Scientist: The starting design is a nanobody against a YopX domain-containing protein from Flavobacterium.

The target sequence is MTRKIEITVYNHTEHIMYVKKKGLTYGQWLVEPFSIGSGDSRQFSAEKEIGDRQGTEGFVLYECEKRSFAIMFEKPYGKGDSFIKVTDIEGLLIEVNEIIKYTEVTSGSVELVEVLQEQEA

The nanobody sequence is QVQLVESGGGLAKPGGSLRLSCVATGTIYRVLVAGWYRQAPGKDRELVAEIILGRFTNYADSVKGRFTISRDDAKNAVYLQMSDLKSEDTAVYYCNIHGYIYGGGRFREGDYWGQGTRVTVSS

How does it sit?

Colleague: The structures and binding effects here all come from computation, not measurement. Numbering is sequential along each chain, without an antibody scheme.

The binder's CDR2 lays Ile52, Leu53 and Phe56 across target strands around Phe59 and Met72, while its Glu50 and Arg55 form salt bridges with target Lys21 and Glu57. CDR1 touches target Lys21 and Asp88, and CDR3 reaches target Lys20, Arg67, Ser68, Ile89 and Glu90.

Scientist: Taking the best design so far as the parent, what happens with glutamine in place of Glu50 and arginine in place of Ile52?

Colleague: Glu50 pairs with target Lys21, and Ile52 rests on target Phe59. Predicted affinity decreases sharply, and the mutant has no reliable pose. Losing a salt bridge and putting a positive charge on a hydrophobic patch could each hurt, but their effects cannot be separated.

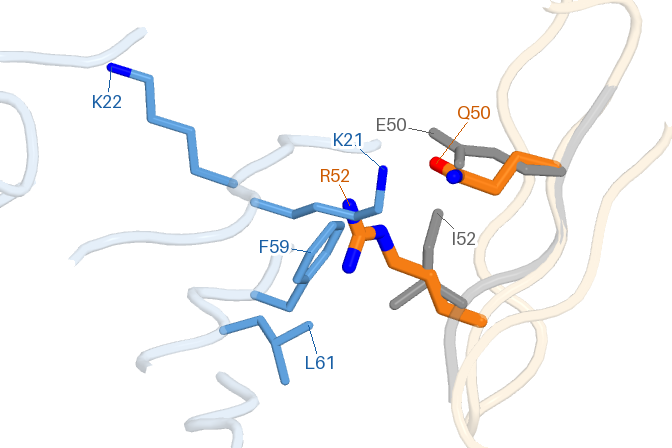
Gln50 and Arg52 are laid onto the parent's pose near target Lys21 and Phe59, with old side chains gray, new ones orange and target residues blue. Each close-up shows one of several predicted models, with close polar atoms joined by dashes; the text counts only contacts that most of the models share.

Scientist: What about serine in place of Arg108?

Colleague: This CDR3 arginine only grazes target Glu118. The substitution is predicted to be neutral, so the parent stays. Serine grazes the same residue, suggesting that the charge adds little.

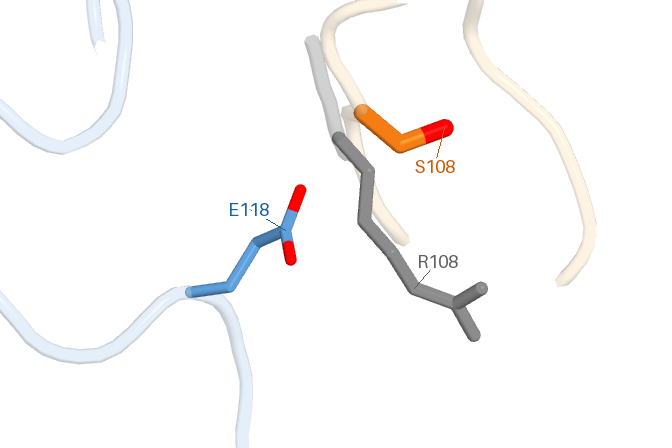
Serine in place of Arg108 is shown with target Glu118.

Scientist: And glutamate in place of Leu53?

Colleague: Leu53 nestles against target Phe59, Ala70 and Met72. Glutamate is predicted to be strongly deleterious. No convincing pose emerges, probably because these nonpolar neighbors cannot compensate a carboxylate for the water it gives up.

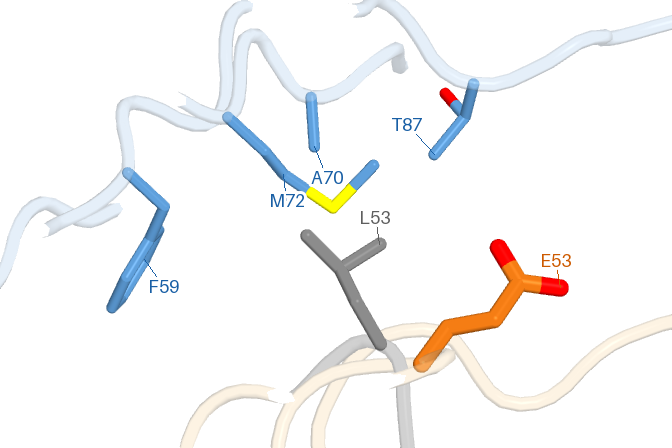
Glutamate in place of Leu53 is shown with target Phe59, Ala70 and Met72.

Scientist: How does valine in place of Leu32 fare?

Colleague: Leu32, in CDR1, hardly contacts target Ser68. Valine is predicted to weaken binding greatly, leaving the pose uncertain. The contacts don't explain this, though a side chain that branches nearer the backbone might alter the loop's shape.

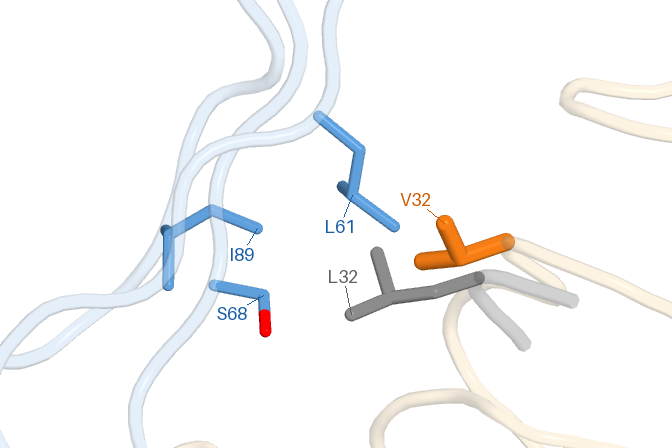
Valine in place of Leu32 is shown with target Leu61, Ser68 and Ile89.

Scientist: What does lysine in place of Arg30 do?

Colleague: Arg30, also in CDR1, hydrogen-bonds to the backbone of target Asp88. Predicted affinity is essentially unchanged, and arginine stays. Lysine leans on target Ile89 instead, so that particular hydrogen bond seems dispensable.

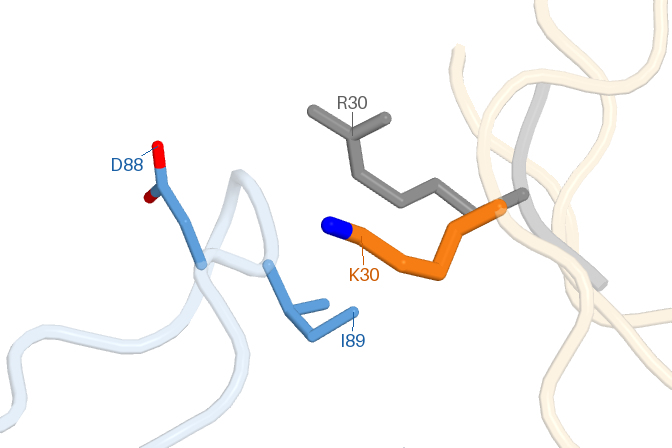
Lysine in place of Arg30 is shown with target Asp88 and Ile89.

Scientist: And tyrosine in place of Arg108?

Colleague: The arginine has just its glancing contact with target Glu118. Tyrosine is predicted to be neutral and is not kept. It finds no lasting partner on the target, which, together with the serine result, suggests a peripheral position.

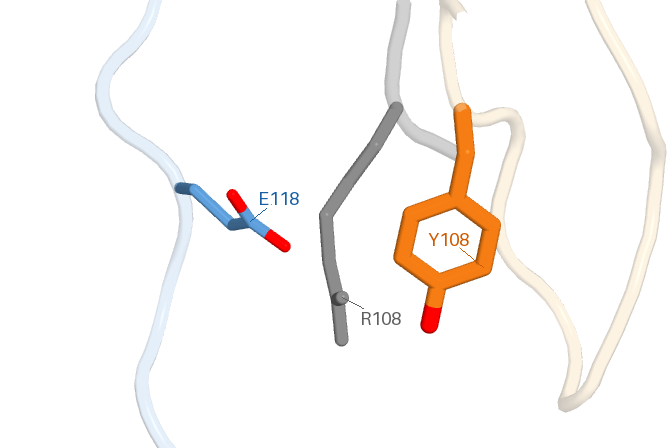
Tyrosine in place of Arg108 is shown with target Glu118.

Scientist: What about aspartate in place of Tyr29, with leucine in place of Arg106?

Colleague: Tyr29, in CDR1, has no consistent target contact, and Arg106, in CDR3, brushes target Glu118, Gln119 and Glu120. The pair is predicted to be beneficial, and this mutant becomes the parent.

Asp29 has no consistent contact either, but Leu106 settles against target Glu118. Binder Leu32 now rests on target Ser68, and the backbone of binder Phe107 hydrogen-bonds to target Arg67. CDR3 may be seated more snugly, although neither substitution can be credited alone.

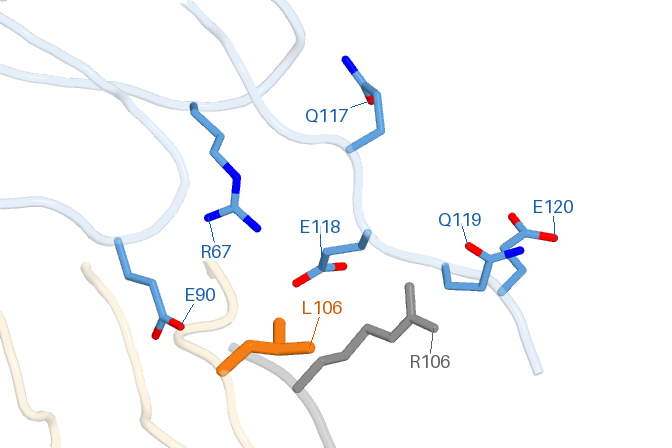
Leucine in place of Arg106 is shown with target Arg67 and Gln117 through Glu120.

Scientist: How about leucine in place of Arg30?

Colleague: In this parent, Arg30 bonds to the backbone of target Asp88 and lies against target Ile89. Predicted affinity decreases, so arginine remains. Leucine keeps the packing and loses the hydrogen bond. Lysine lost that bond without penalty in the earlier parent, so positive charge or polarity may be what matters.

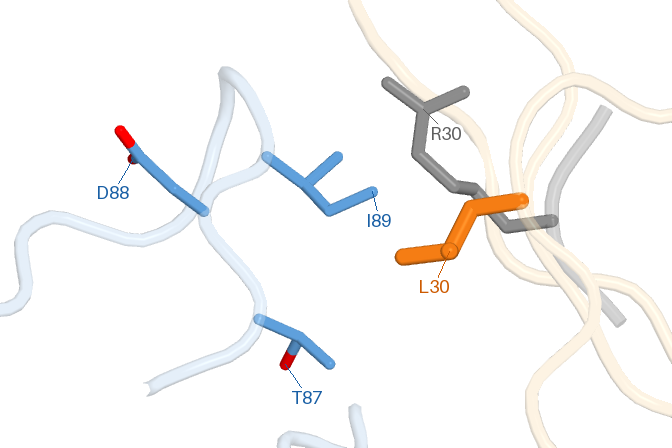
Leucine in place of Arg30 is shown with target Thr87, Asp88 and Ile89.

Scientist: What happens with lysine in place of Glu109?

Colleague: Glu109, in CDR3, lies against target Arg67 and hydrogen-bonds to both the backbone and side chain of target Ser68. The charge reversal is predicted to be highly deleterious, with no dependable pose. Lysine's charged amine cannot accept hydrogen bonds, and target Arg67 and Lys20 probably repel it.

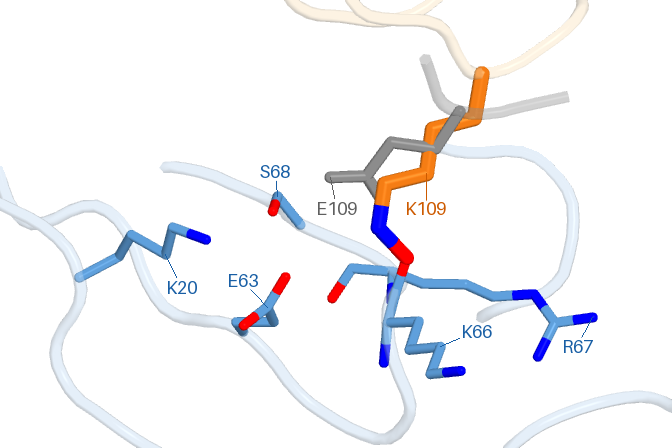
Lysine in place of Glu109 is shown with target Lys20, Arg67 and Ser68.

Scientist: And glutamate in place of Val33, with aspartate in place of Glu109?

Colleague: Val33, in CDR1, touches target Lys21, while Glu109 holds target Arg67 and Ser68. Together the substitutions are predicted to weaken binding, and neither is kept.

Glu33 gains salt bridges to target Lys20 and Lys21 and contacts target Leu61. Asp109, however, loses the bonds to target Ser68 and merely skims target Lys66. Binder Leu106 also loses its packing against target Glu118, and binder Phe107 its bond to target Arg67. The shorter acid may lack the reach to anchor CDR3, though a cost from Glu33 cannot be excluded.

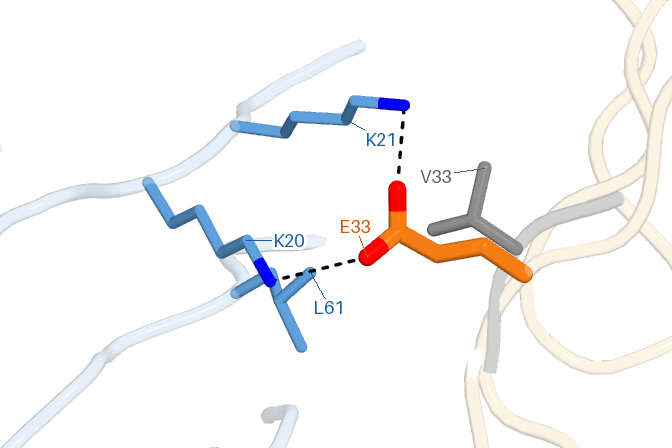
Glutamate in place of Val33 is shown with target Lys20, Lys21 and Leu61.

Scientist: What does leucine in place of Phe56 do?

Colleague: This CDR2 ring covers target Gly58 and Phe59. Predicted affinity decreases steeply, and no trustworthy pose is found. Glycine leaves the strand's backbone exposed, and a flat ring probably covers that surface better than a smaller, branched side chain.

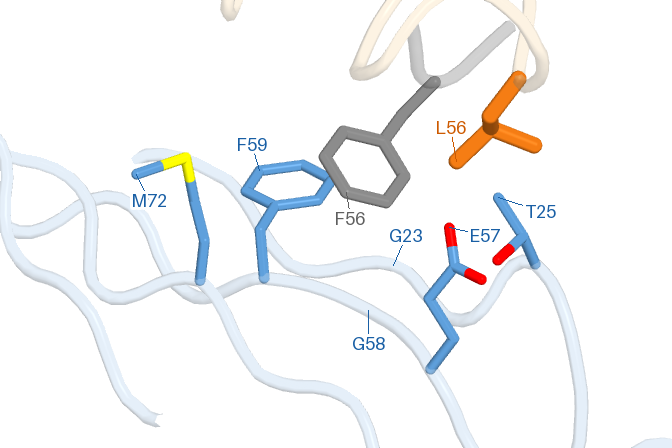
Leucine in place of Phe56 is shown with target Gly58, Phe59 and Met72.

Scientist: How does aspartate in place of Tyr100 fare?

Colleague: Tyr100, in CDR3, hydrogen-bonds to the backbone of target Ser68 and touches target Ile89. Aspartate is predicted to strengthen binding greatly, making this mutant the parent.

Asp100 forms a salt bridge with target Arg67. Binder Arg30 takes over bonding to the backbone of target Ser68, and binder Ile52 gains contact with target Lys21. There are apparent costs: binder Leu32 eases off target Ser68, binder Phe107 loses its bond to target Arg67, and Arg30 comes close to that same positive residue. The new carboxylate plausibly outweighs these by pairing with the target arginine and softening the repulsion.

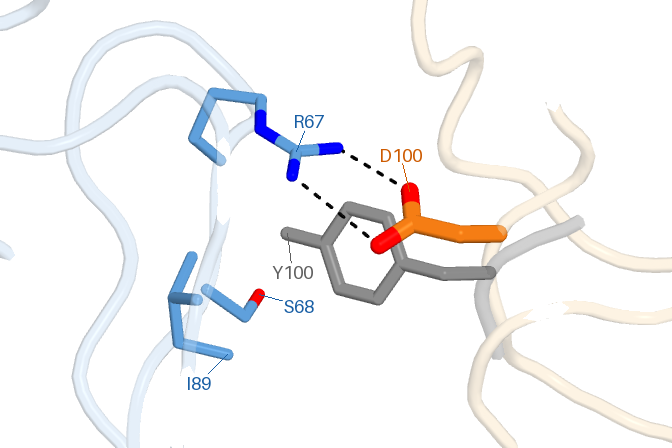
Aspartate in place of Tyr100 is shown with target Arg67, Ser68 and Ile89.

Scientist: What about phenylalanine in place of Leu32, with leucine in place of Phe107?

Colleague: Leu32 now scarcely reaches target Ser68. Phe107 rests on target Glu90, and its backbone hydrogen-bonds to target Gln117 and Gln119. The combination is predicted to be deleterious, so the parent stands.

Phe32 presses against target Leu61 and Ser68. Leu107 still touches target Glu90 but loses the backbone bonds, and binder Glu109 ends up near the like-charged target Glu63. A shifted CDR3 may cost more than the added packing returns, and either substitution could be responsible.

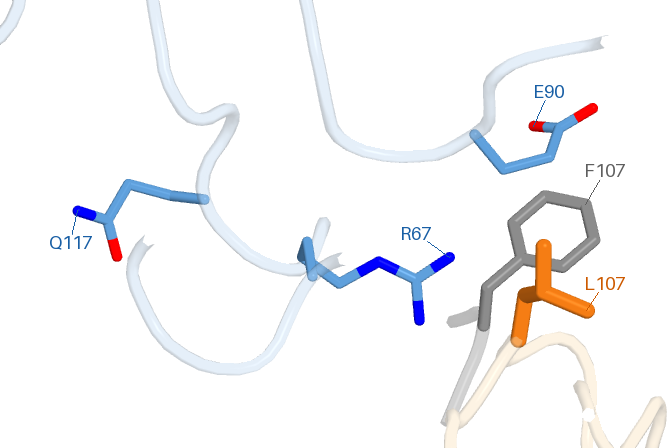
Leucine in place of Phe107 is shown with target Arg67, Glu90 and Gln117.

Scientist: And methionine in place of Phe56?

Colleague: Here the ring contacts target Gly58, Phe59 and Met72. Methionine brings a large decrease in predicted affinity. The binder adopts a different pose, with Met56 against target Met72, Lys85 and Thr87. A flexible hydrophobic chain seems unable to hold the ring's position.

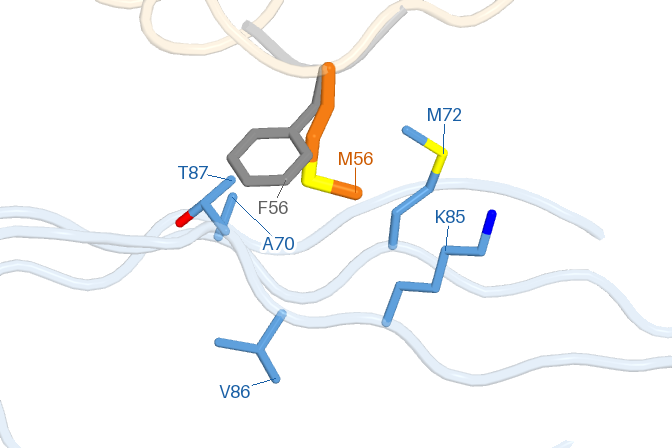
Methionine in place of Phe56 is shown near target Met72, Lys85 and Thr87, with the parent laid onto the new pose.

Scientist: What does leucine in place of Phe56 do in this parent?

Colleague: The ring starts from those same contacts with target Gly58, Phe59 and Met72. Leucine is again predicted to weaken binding severely, with no reliable pose. Taken with methionine, this suggests that aromatic shape matters beyond hydrophobicity.

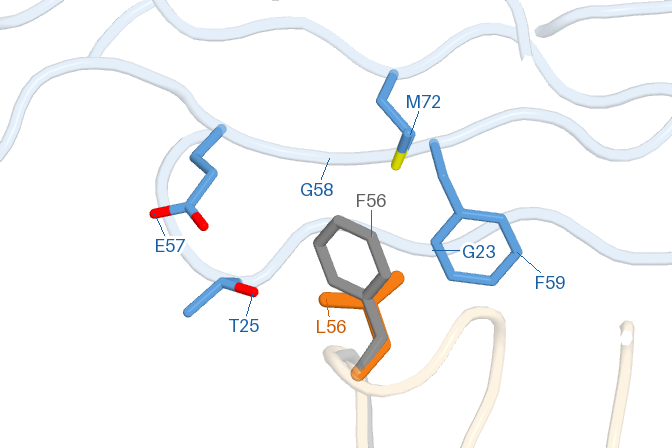
Leucine in place of Phe56 is laid onto the parent's pose near target Gly58, Phe59 and Met72.

Scientist: Which design is best overall?

Colleague: The one with aspartate in place of Tyr29, aspartate in place of Tyr100 and leucine in place of Arg106. Its predicted binding is far stronger than the starting design's, and its interface is modelled with confidence.

Its sequence is QVQLVESGGGLAKPGGSLRLSCVATGTIDRVLVAGWYRQAPGKDRELVAEIILGRFTNYADSVKGRFTISRDDAKNAVYLQMSDLKSEDTAVYYCNIHGDIYGGGLFREGDYWGQGTRVTVSS

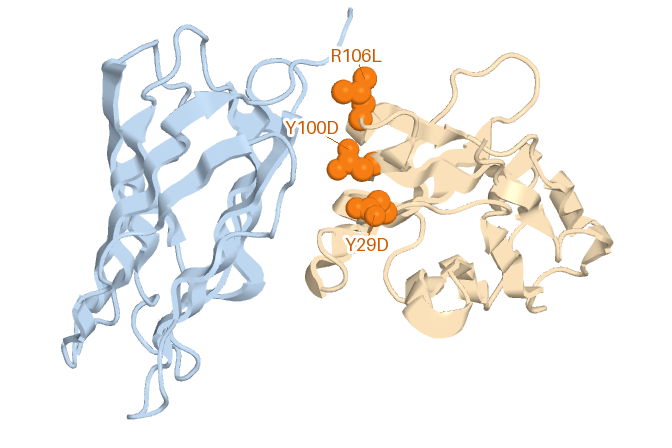
The final complex shows the target in pale blue and the binder in pale orange, with side chains that differ from the start as orange spheres.

Scientist: So what does this target want from a binder?

Colleague: The predictions favor a hydrophobic CDR2 over the target's Gly58, Phe59, Ala70 and Met72, with aliphatic side chains at binder positions 52 and 53 and an aromatic ring at 56. Around that patch, binder Glu50 and Arg55 pair with target Lys21 and Glu57, and binder His98 bonds to target Lys20.

In CDR3, they favor acids facing target Arg67: aspartate at 100, and glutamate at 109, which also reaches target Ser68. Binder Phe107 supplies backbone bonds to target Gln117 and Gln119, while Leu106, favored jointly with Asp29, ends up against target Gln117. CDR1 does best with a positive residue at 30 and leucine at 32, whereas binder position 108 tolerates variety.

They argue against putting charge on the hydrophobic patch, replacing the ring at 56 with leucine or methionine, using valine at 32, reversing the charge at 109, or gaining new contacts at the expense of CDR3's hold on the target.